# A minibinder against ADP-heptose synthase

The starting design is an 82-residue helical minibinder that sits on ADP-heptose synthase mainly through its fourth and fifth helices. All structures and outcomes here are computed, and none has been confirmed by experiment.

Target sequence: MSRQFVTEAVMMAIYGQLLIPKTPVEYIVPYTTILELYELRESSEPLMNIPDDDQHVKAKIGELIAYFEQPLNQKKIRRCLNVPWAKSPAILLGEQAQITVINSVDNASYGETFDPIETELLLTSQRLKIPILTDQFEMIHRIIDGGIPVTVYDIDDFEFAMEEESFRRSH

Starting binder: MSEADELIEELEEDGIPDSVFEDEEARERFISRFVDIMEAYLESGAQPGEARFLFRMKGWAAQSPQRSAVLNEAFEELAERR

Modelled complex:
């Protein structure tokens, strides 16, 4: 049974360890975060402070886009466009990692405090009762300060959860 | 200029109030244009153009609940035509 996390598609390009988790994981990504990959690939603005890291991440974004554009995967992703909150079939990322695209619809409930993608992550997490995985420290703080009833994992929390689950399964 | 580019430019121009979409005819015209554009993308498989269009549309819709509701209705209409 897979652990589940709501996250942005770009996290797979930034954190390679997400593609090879120690135990089975399903990443649920709002469709808007797939669309964002195209903007990030074309942007002249750096994603990473170190130029070599930035070049590497942008190359990984290109690989993700090419993978999602494969005919079978594109057909799966387009299934989530049929109705608000629809989910794609699972798209395999590796032996222990898969991604599900969800057609999250925007809601102004959080629009004063959170940008559109952050809002979709919050709404998806609340709807599915699945924790958010993010590396954005300011978003985590705003969630805590606002008392928003979602569970949030950063990368360290994720790694600890994977190690705990791996130990439980082997013992 | 493509129909998608025209719609994006119209929506991104200043001065179009959200109250325009209280008019049922204006809502129906928007929804019809959106669906026609999306059907063309889905038939042609022009994935980068489709992605840019949808990202811009979602950015526009996120600016108010009224815009979000209209775009949501447009997606529902697209699904019904298919």

Binder helix 4 lays A51, L54 and F55 across a patch formed by target Y31, L35 and Y38, with a salt bridge on either side: binder E50 to target R78, and binder K58 to target E120. Helix 5 rests against target N82, P84 and V105.

## Helix 4 and its flanks

The first variant, G45Y/A61F, changes a loop glycine that grazes target R78 and a helix 4 alanine with no steady contact. The result is predicted to bind far more loosely than the start. It has no reliable placement on the target, perhaps because the rings lack room or the loop needs glycine's flexibility.

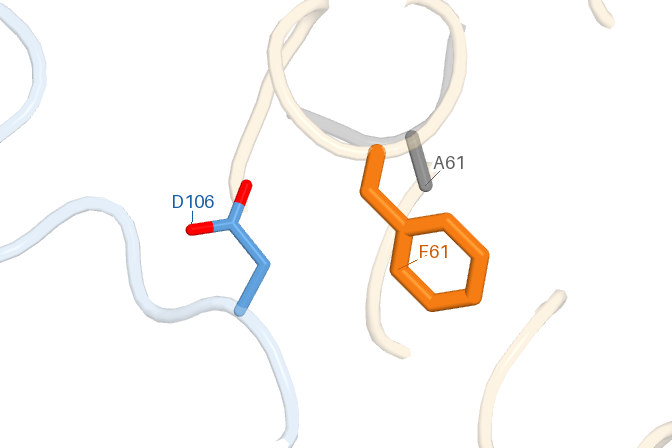
A61F overlaid on the earlier pose near target D106, with the old side chain gray, the new one orange and the target blue. Dashes in these pictures mark polar contacts in a single prediction; a bond that most other predictions lack is treated as absent in the text.

K58S/A62Y replaces the alanine against target P116 and the lysine that pairs with target E120, lies against T32 and hydrogen-bonds to the S104 backbone. Predicted binding is sharply down, and no dependable pose emerges. Serine has neither lysine's reach nor its charge, a likely cost, though the tyrosine may also crowd the site.

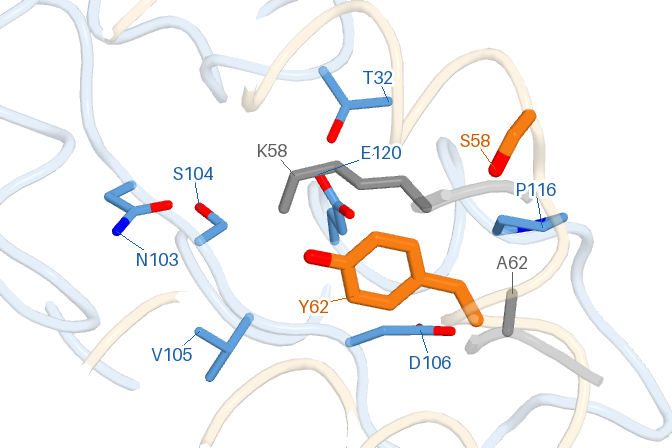
K58S/A62Y overlaid on the earlier pose, with target T32, S104, P116 and E120.

A51M/N72W enlarges the residues touching target Y38 and target P84 and V105, respectively. Binding after these mutations is predicted to be reduced. The methionine adds target L35 and the tryptophan target D106, but the binder shifts. Although its Y41 gains contacts, its E50 salt bridge, P48 packing and K58 bond to the target backbone go, suggesting a poor trade.

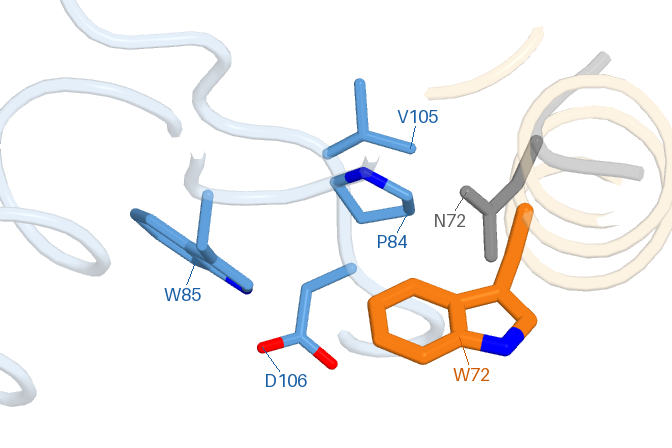
N72W beside target P84, W85, V105 and D106.

P48K/S68Y alters the proline resting on target Y38 and a helix 5 serine that skims target D106 and N107. Predicted affinity drops steeply. With the pose uncertain, lost proline rigidity and added tyrosine bulk are both possible causes.

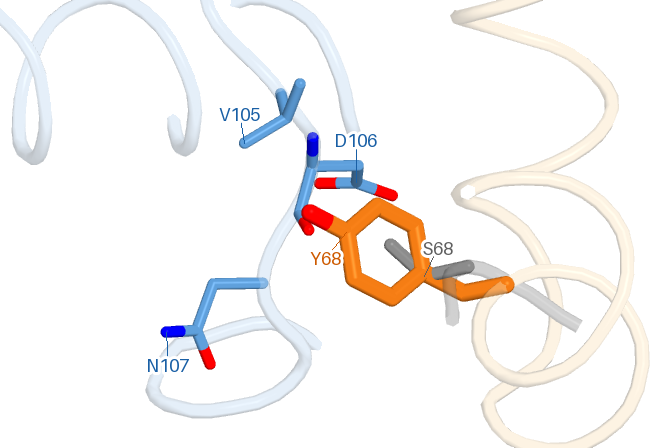
S68Y overlaid on the earlier pose, with target V105, D106 and N107.

A51R/S68A/A79R trims that serine and puts arginines where alanines meet target Y38 and N82. Affinity is estimated to be far below that of the start. There is no trustworthy pose, but a long, charged residue at binder position 51 may suit the largely nonpolar patch poorly.

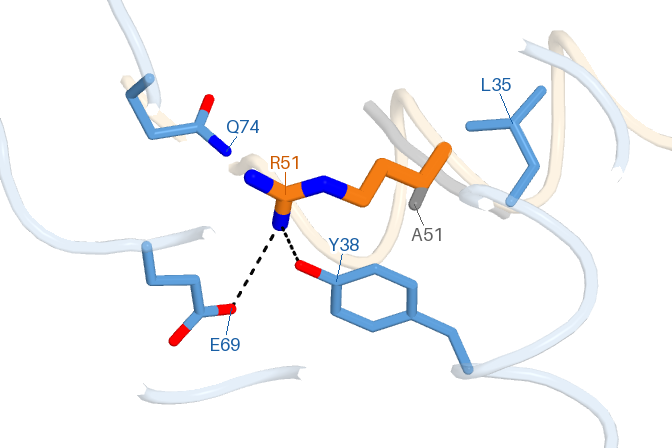
A51R with target L35, Y38, E69 and Q74.

G45S/Q47D/K58R changes the glycine near target R78, the glutamine against target E69 and Q74, and the lysine paired with target E120. This makes a much looser binder in the prediction. Binder S45 and D47 hold no steady contact. The arginine keeps target T32 and S104 and adds a hydrogen bond to N103, but lacks the E120 salt bridge, so positive charge alone seems not to secure that pairing.

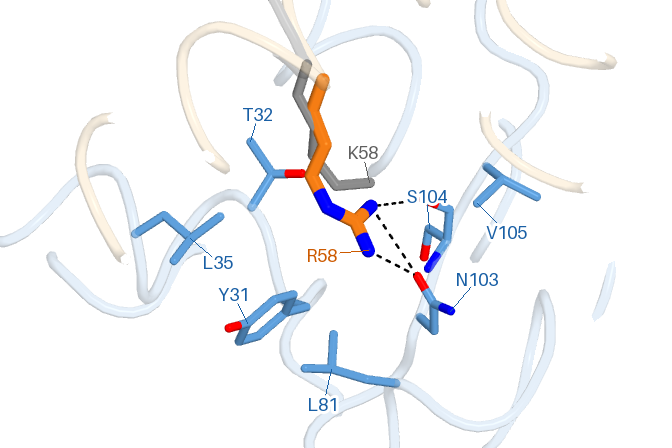
K58R among target T32, N103, S104 and V105.

## Helix 5 and the face of helix 4

P65M/F75L changes two helix 5 residues in light contact, the proline with target A108 and the phenylalanine with target L81 and N82. Modelled binding is far down, with no settled pose. Such faint contacts do not explain the loss; these residues may help shape the binder itself.

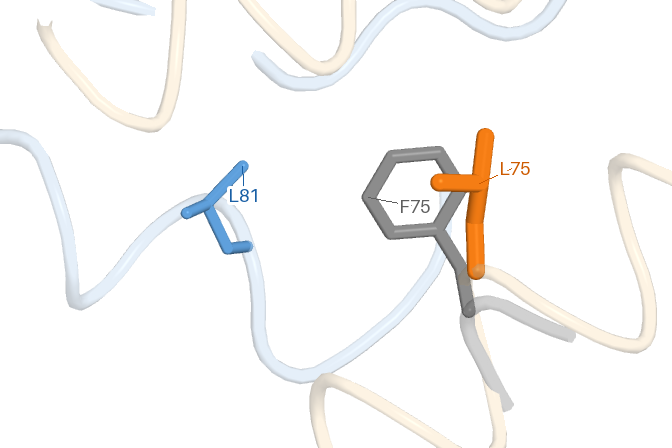
F75L overlaid on the earlier pose beside target L81.

F55L/K58I shrinks the ring spanning target T32, L35, E36 and E39 and replaces the lysine that bridges to target E120. Predicted affinity falls a long way, and the binder cannot be placed reliably. Isoleucine can make neither of the lysine's polar interactions, a plausible cause that this pair does not isolate.

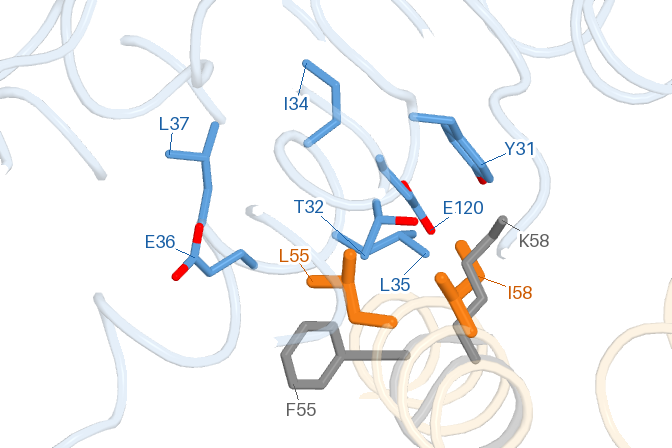
F55L/K58I overlaid on the earlier pose, with target T32, L35, E36 and E120.

N72Y/E76K/A79R rebuilds the helix 5 face that meets target N82, P84 and V105. Its estimated affinity is far lower than that of the start, still the best design so far. Without a credible pose, extra bulk and extra positive charge cannot be told apart as causes.

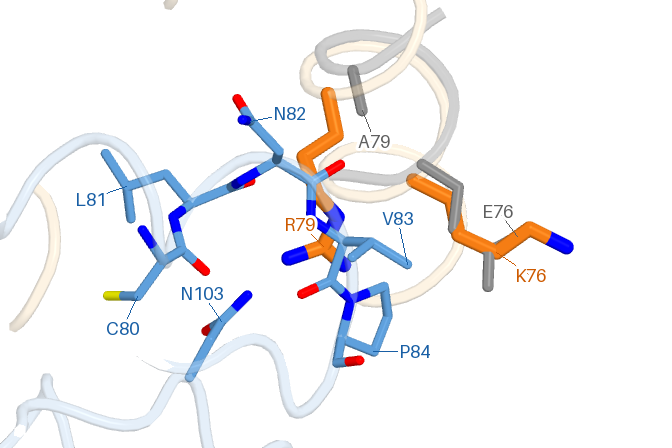
E76K/A79R overlaid on the earlier pose near target L81, N82 and P84.

Q47F/E50D replaces the glutamine against target E69 and Q74 and shortens the acid paired with target R78. The resulting binder is predicted to be looser. The phenylalanine nestles among target Y31, I34, Y38, Q74 and I77, while the aspartate makes no steady contact. The new packing apparently fails to repay the lost salt bridge.

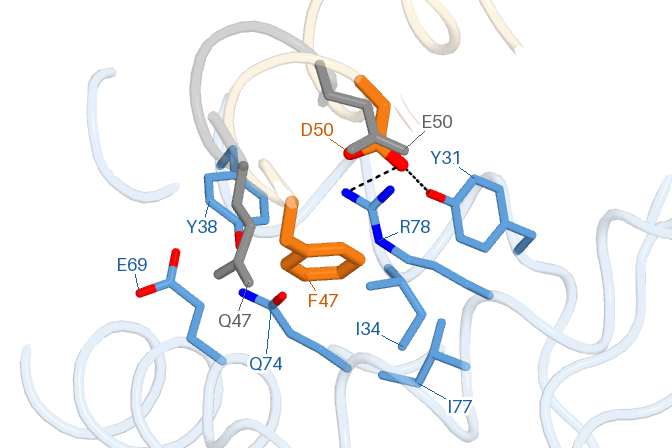
Q47F/E50D with target Y31, I34, Y38, Q74, I77 and R78.

F55L/G59A again shrinks the ring lying across target T32, L35, E36 and E39, and adds a methyl to a helix 4 glycine with no steady contact. This binder is predicted to be far tighter, and both mutations are carried forward. The leucine touches only target E39, and the alanine brushes target P116. Elsewhere, binder E50 gains a hydrogen bond to target Y31, and binder L42 gains packing against target L81 and a backbone hydrogen bond to target R78, while binder N72 leaves target P84.

Alanine may steady the helix while the smaller leucine lets it settle, but neither can be credited alone. Since F55L is acceptable here, suspicion for the earlier F55L/K58I result falls more heavily on K58I.

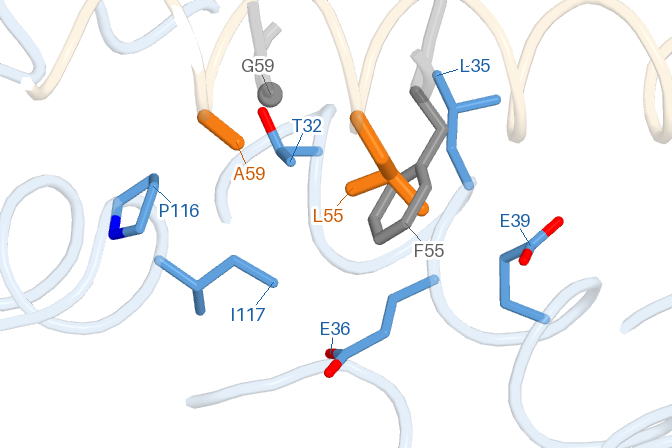
F55L/G59A with target T32, L35, E36, E39 and P116.

## Around target Y31, L35 and Y38

In the best design so far, binder Q47 hydrogen-bonds to target Y38 and Q74, and binder P48 rests on that tyrosine. Q47K/P48A changes both, and predicted binding is down. The lysine hydrogen-bonds to target Y31 and lies against Y38, but comes close to the like charge of target R78. The alanine hardly reaches target Y38. Either repulsion or lost proline packing could be responsible.

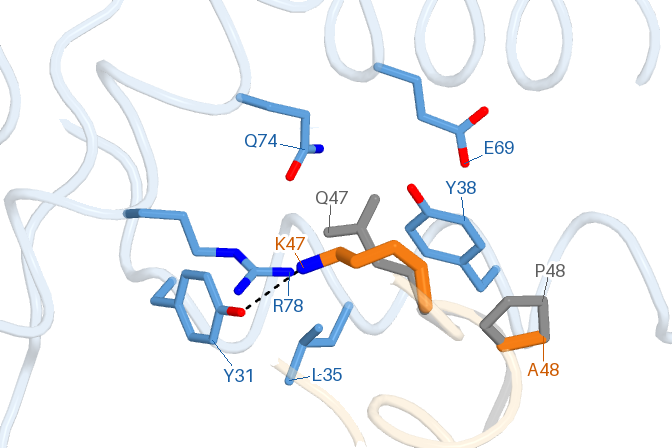
Q47K/P48A with target Y31, Y38, Q74 and R78.

Q47D/P48H/A51H changes the same two residues plus the alanine against target L35 and Y38. Binding afterwards is computed to be greatly reduced. Binder H51 keeps that packing and hydrogen-bonds to target Y38, but binder H48 has no steady contact, and contacts elsewhere rearrange. The aspartate lies near target E69, where repulsion probably contributes.

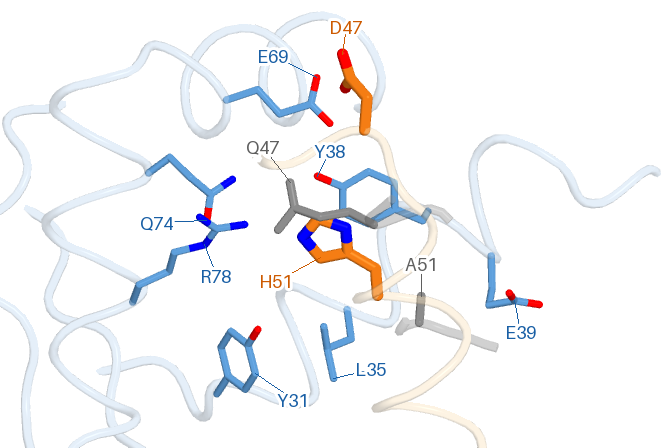
Q47D/A51H with target L35, Y38, E69 and Q74.

L42V/L55V/A79K alters the helix 3 leucine against target R78 and L81, the leucine on target E39 and the alanine on target N82. Predicted affinity goes down sharply, leaving no convincing pose. Valine is shorter than leucine and less comfortable in a helix, which may matter, as may the lysine's size.

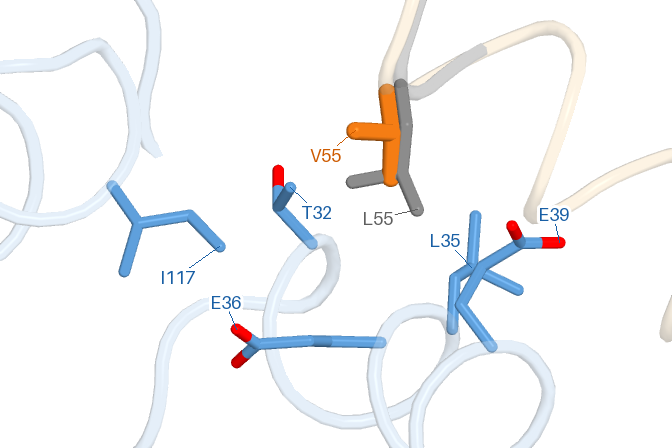
L55V overlaid on the earlier pose, with target T32, L35, E36 and E39.

I8L/Q47K/A79G changes a helix 1 residue with no steady target contact, the glutamine bonded to target Y38 and Q74, and the alanine on target N82. Affinity is estimated to be higher than that of the best design so far, and all three mutations are kept. The lysine again hydrogen-bonds to target Y31 and lies against Y38, now without the close approach to target R78. The glycine only grazes target L81 and N82, and binder L42 and A51 lose their packing against target R78 and Y38, respectively. The contrast with Q47K/P48A suggests that the lysine works with the proline beside it, although I8L or A79G could supply the gain.

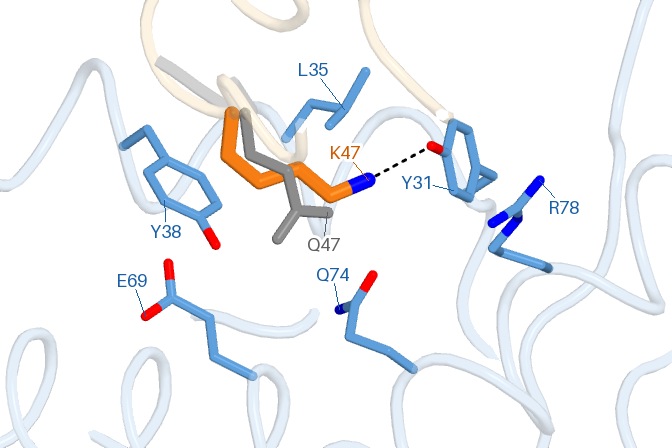
Q47K with target Y31, Y38, Q74 and R78.

E50A/R52K/R82K removes the glutamate that hydrogen-bonds to target Y31 and touches L35, and swaps two arginines that skim target E39 and target R78 and L81, respectively. The outcome is a predicted binder far looser than the best design so far. The alanine still touches target L35 and the new lysines remain peripheral, but the pose shifts. Despite some new contacts, binder K47 loses its hydrogen bond and binder P48 and L55 lose their packing. The glutamate plausibly helps hold helix 4 in register.

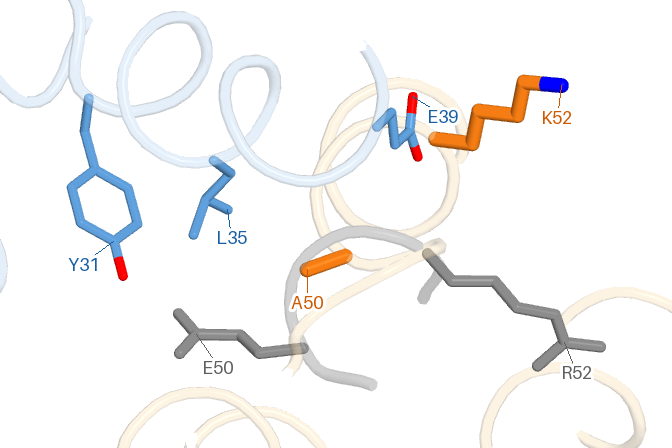
E50A/R52K with target Y31, L35 and E39.

A51E/A61V replaces one alanine lying against target L35 and another just reaching target A108. Predicted binding is heavily down, and the placement is unresolved. A carboxylate pressed against leucine would be costly, though the valine may share the blame.

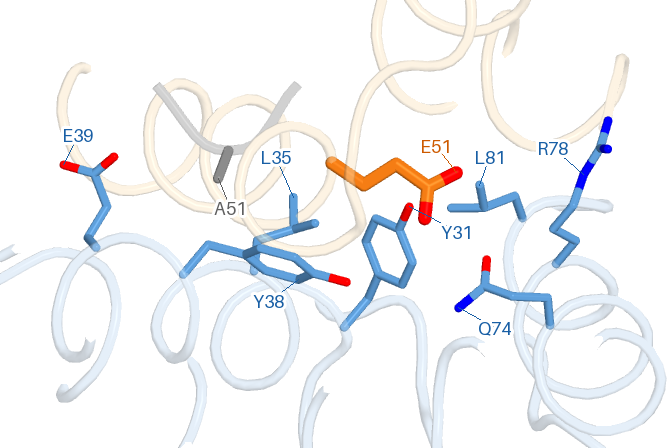
A51E overlaid on the earlier pose, with target Y31, L35, Y38 and E39.

## The whole interface

The best design overall is I8L/Q47K/F55L/G59A/A79G. It is predicted to bind far better than the start, with a confidently modelled interface.

Final binder: MSEADELLEELEEDGIPDSVFEDEEARERFISRFVDIMEAYLESGAKPGEARFLLRMKAWAAQSPQRSAVLNEAFEELGERR

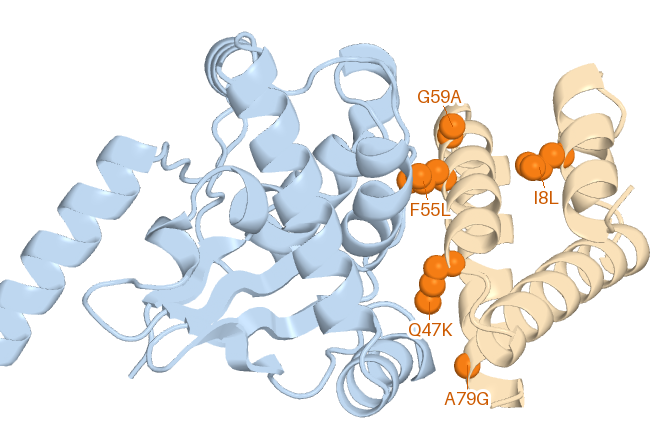
The final complex, with the target pale blue, the binder pale orange and side chains that differ from the start as orange spheres.

The predictions favor a helix 4 with compact nonpolar residues flanked by long polar ones. Binder P48, A51 and L54 cover target Y31, L35 and Y38, alongside leucine at 55 and alanine at 59, which are favored as a pair. At one end, binder K47 and E50 hydrogen-bond to target Y31. At the other, binder K58 engages target T32, S104, N107 and E120, and the small A62 fits against target N107 and P116.

Around this core, binder L42 meets target L81. On helix 5, the polar S68 and N72 hydrogen-bond to the target loop at N107 and D106, while binder F75 and E76 rest on target V105 and P84.

The predictions disfavor variants that replace binder P48, E50 or K58, put aspartate at 47, or enlarge the alanines at 51, 61 or 79. Each of these mutations is only seen in combination, so the individual warnings are inferences. Across the variants, added bulk is not favored when it comes at the expense of the polar contacts that appear to position helix 4.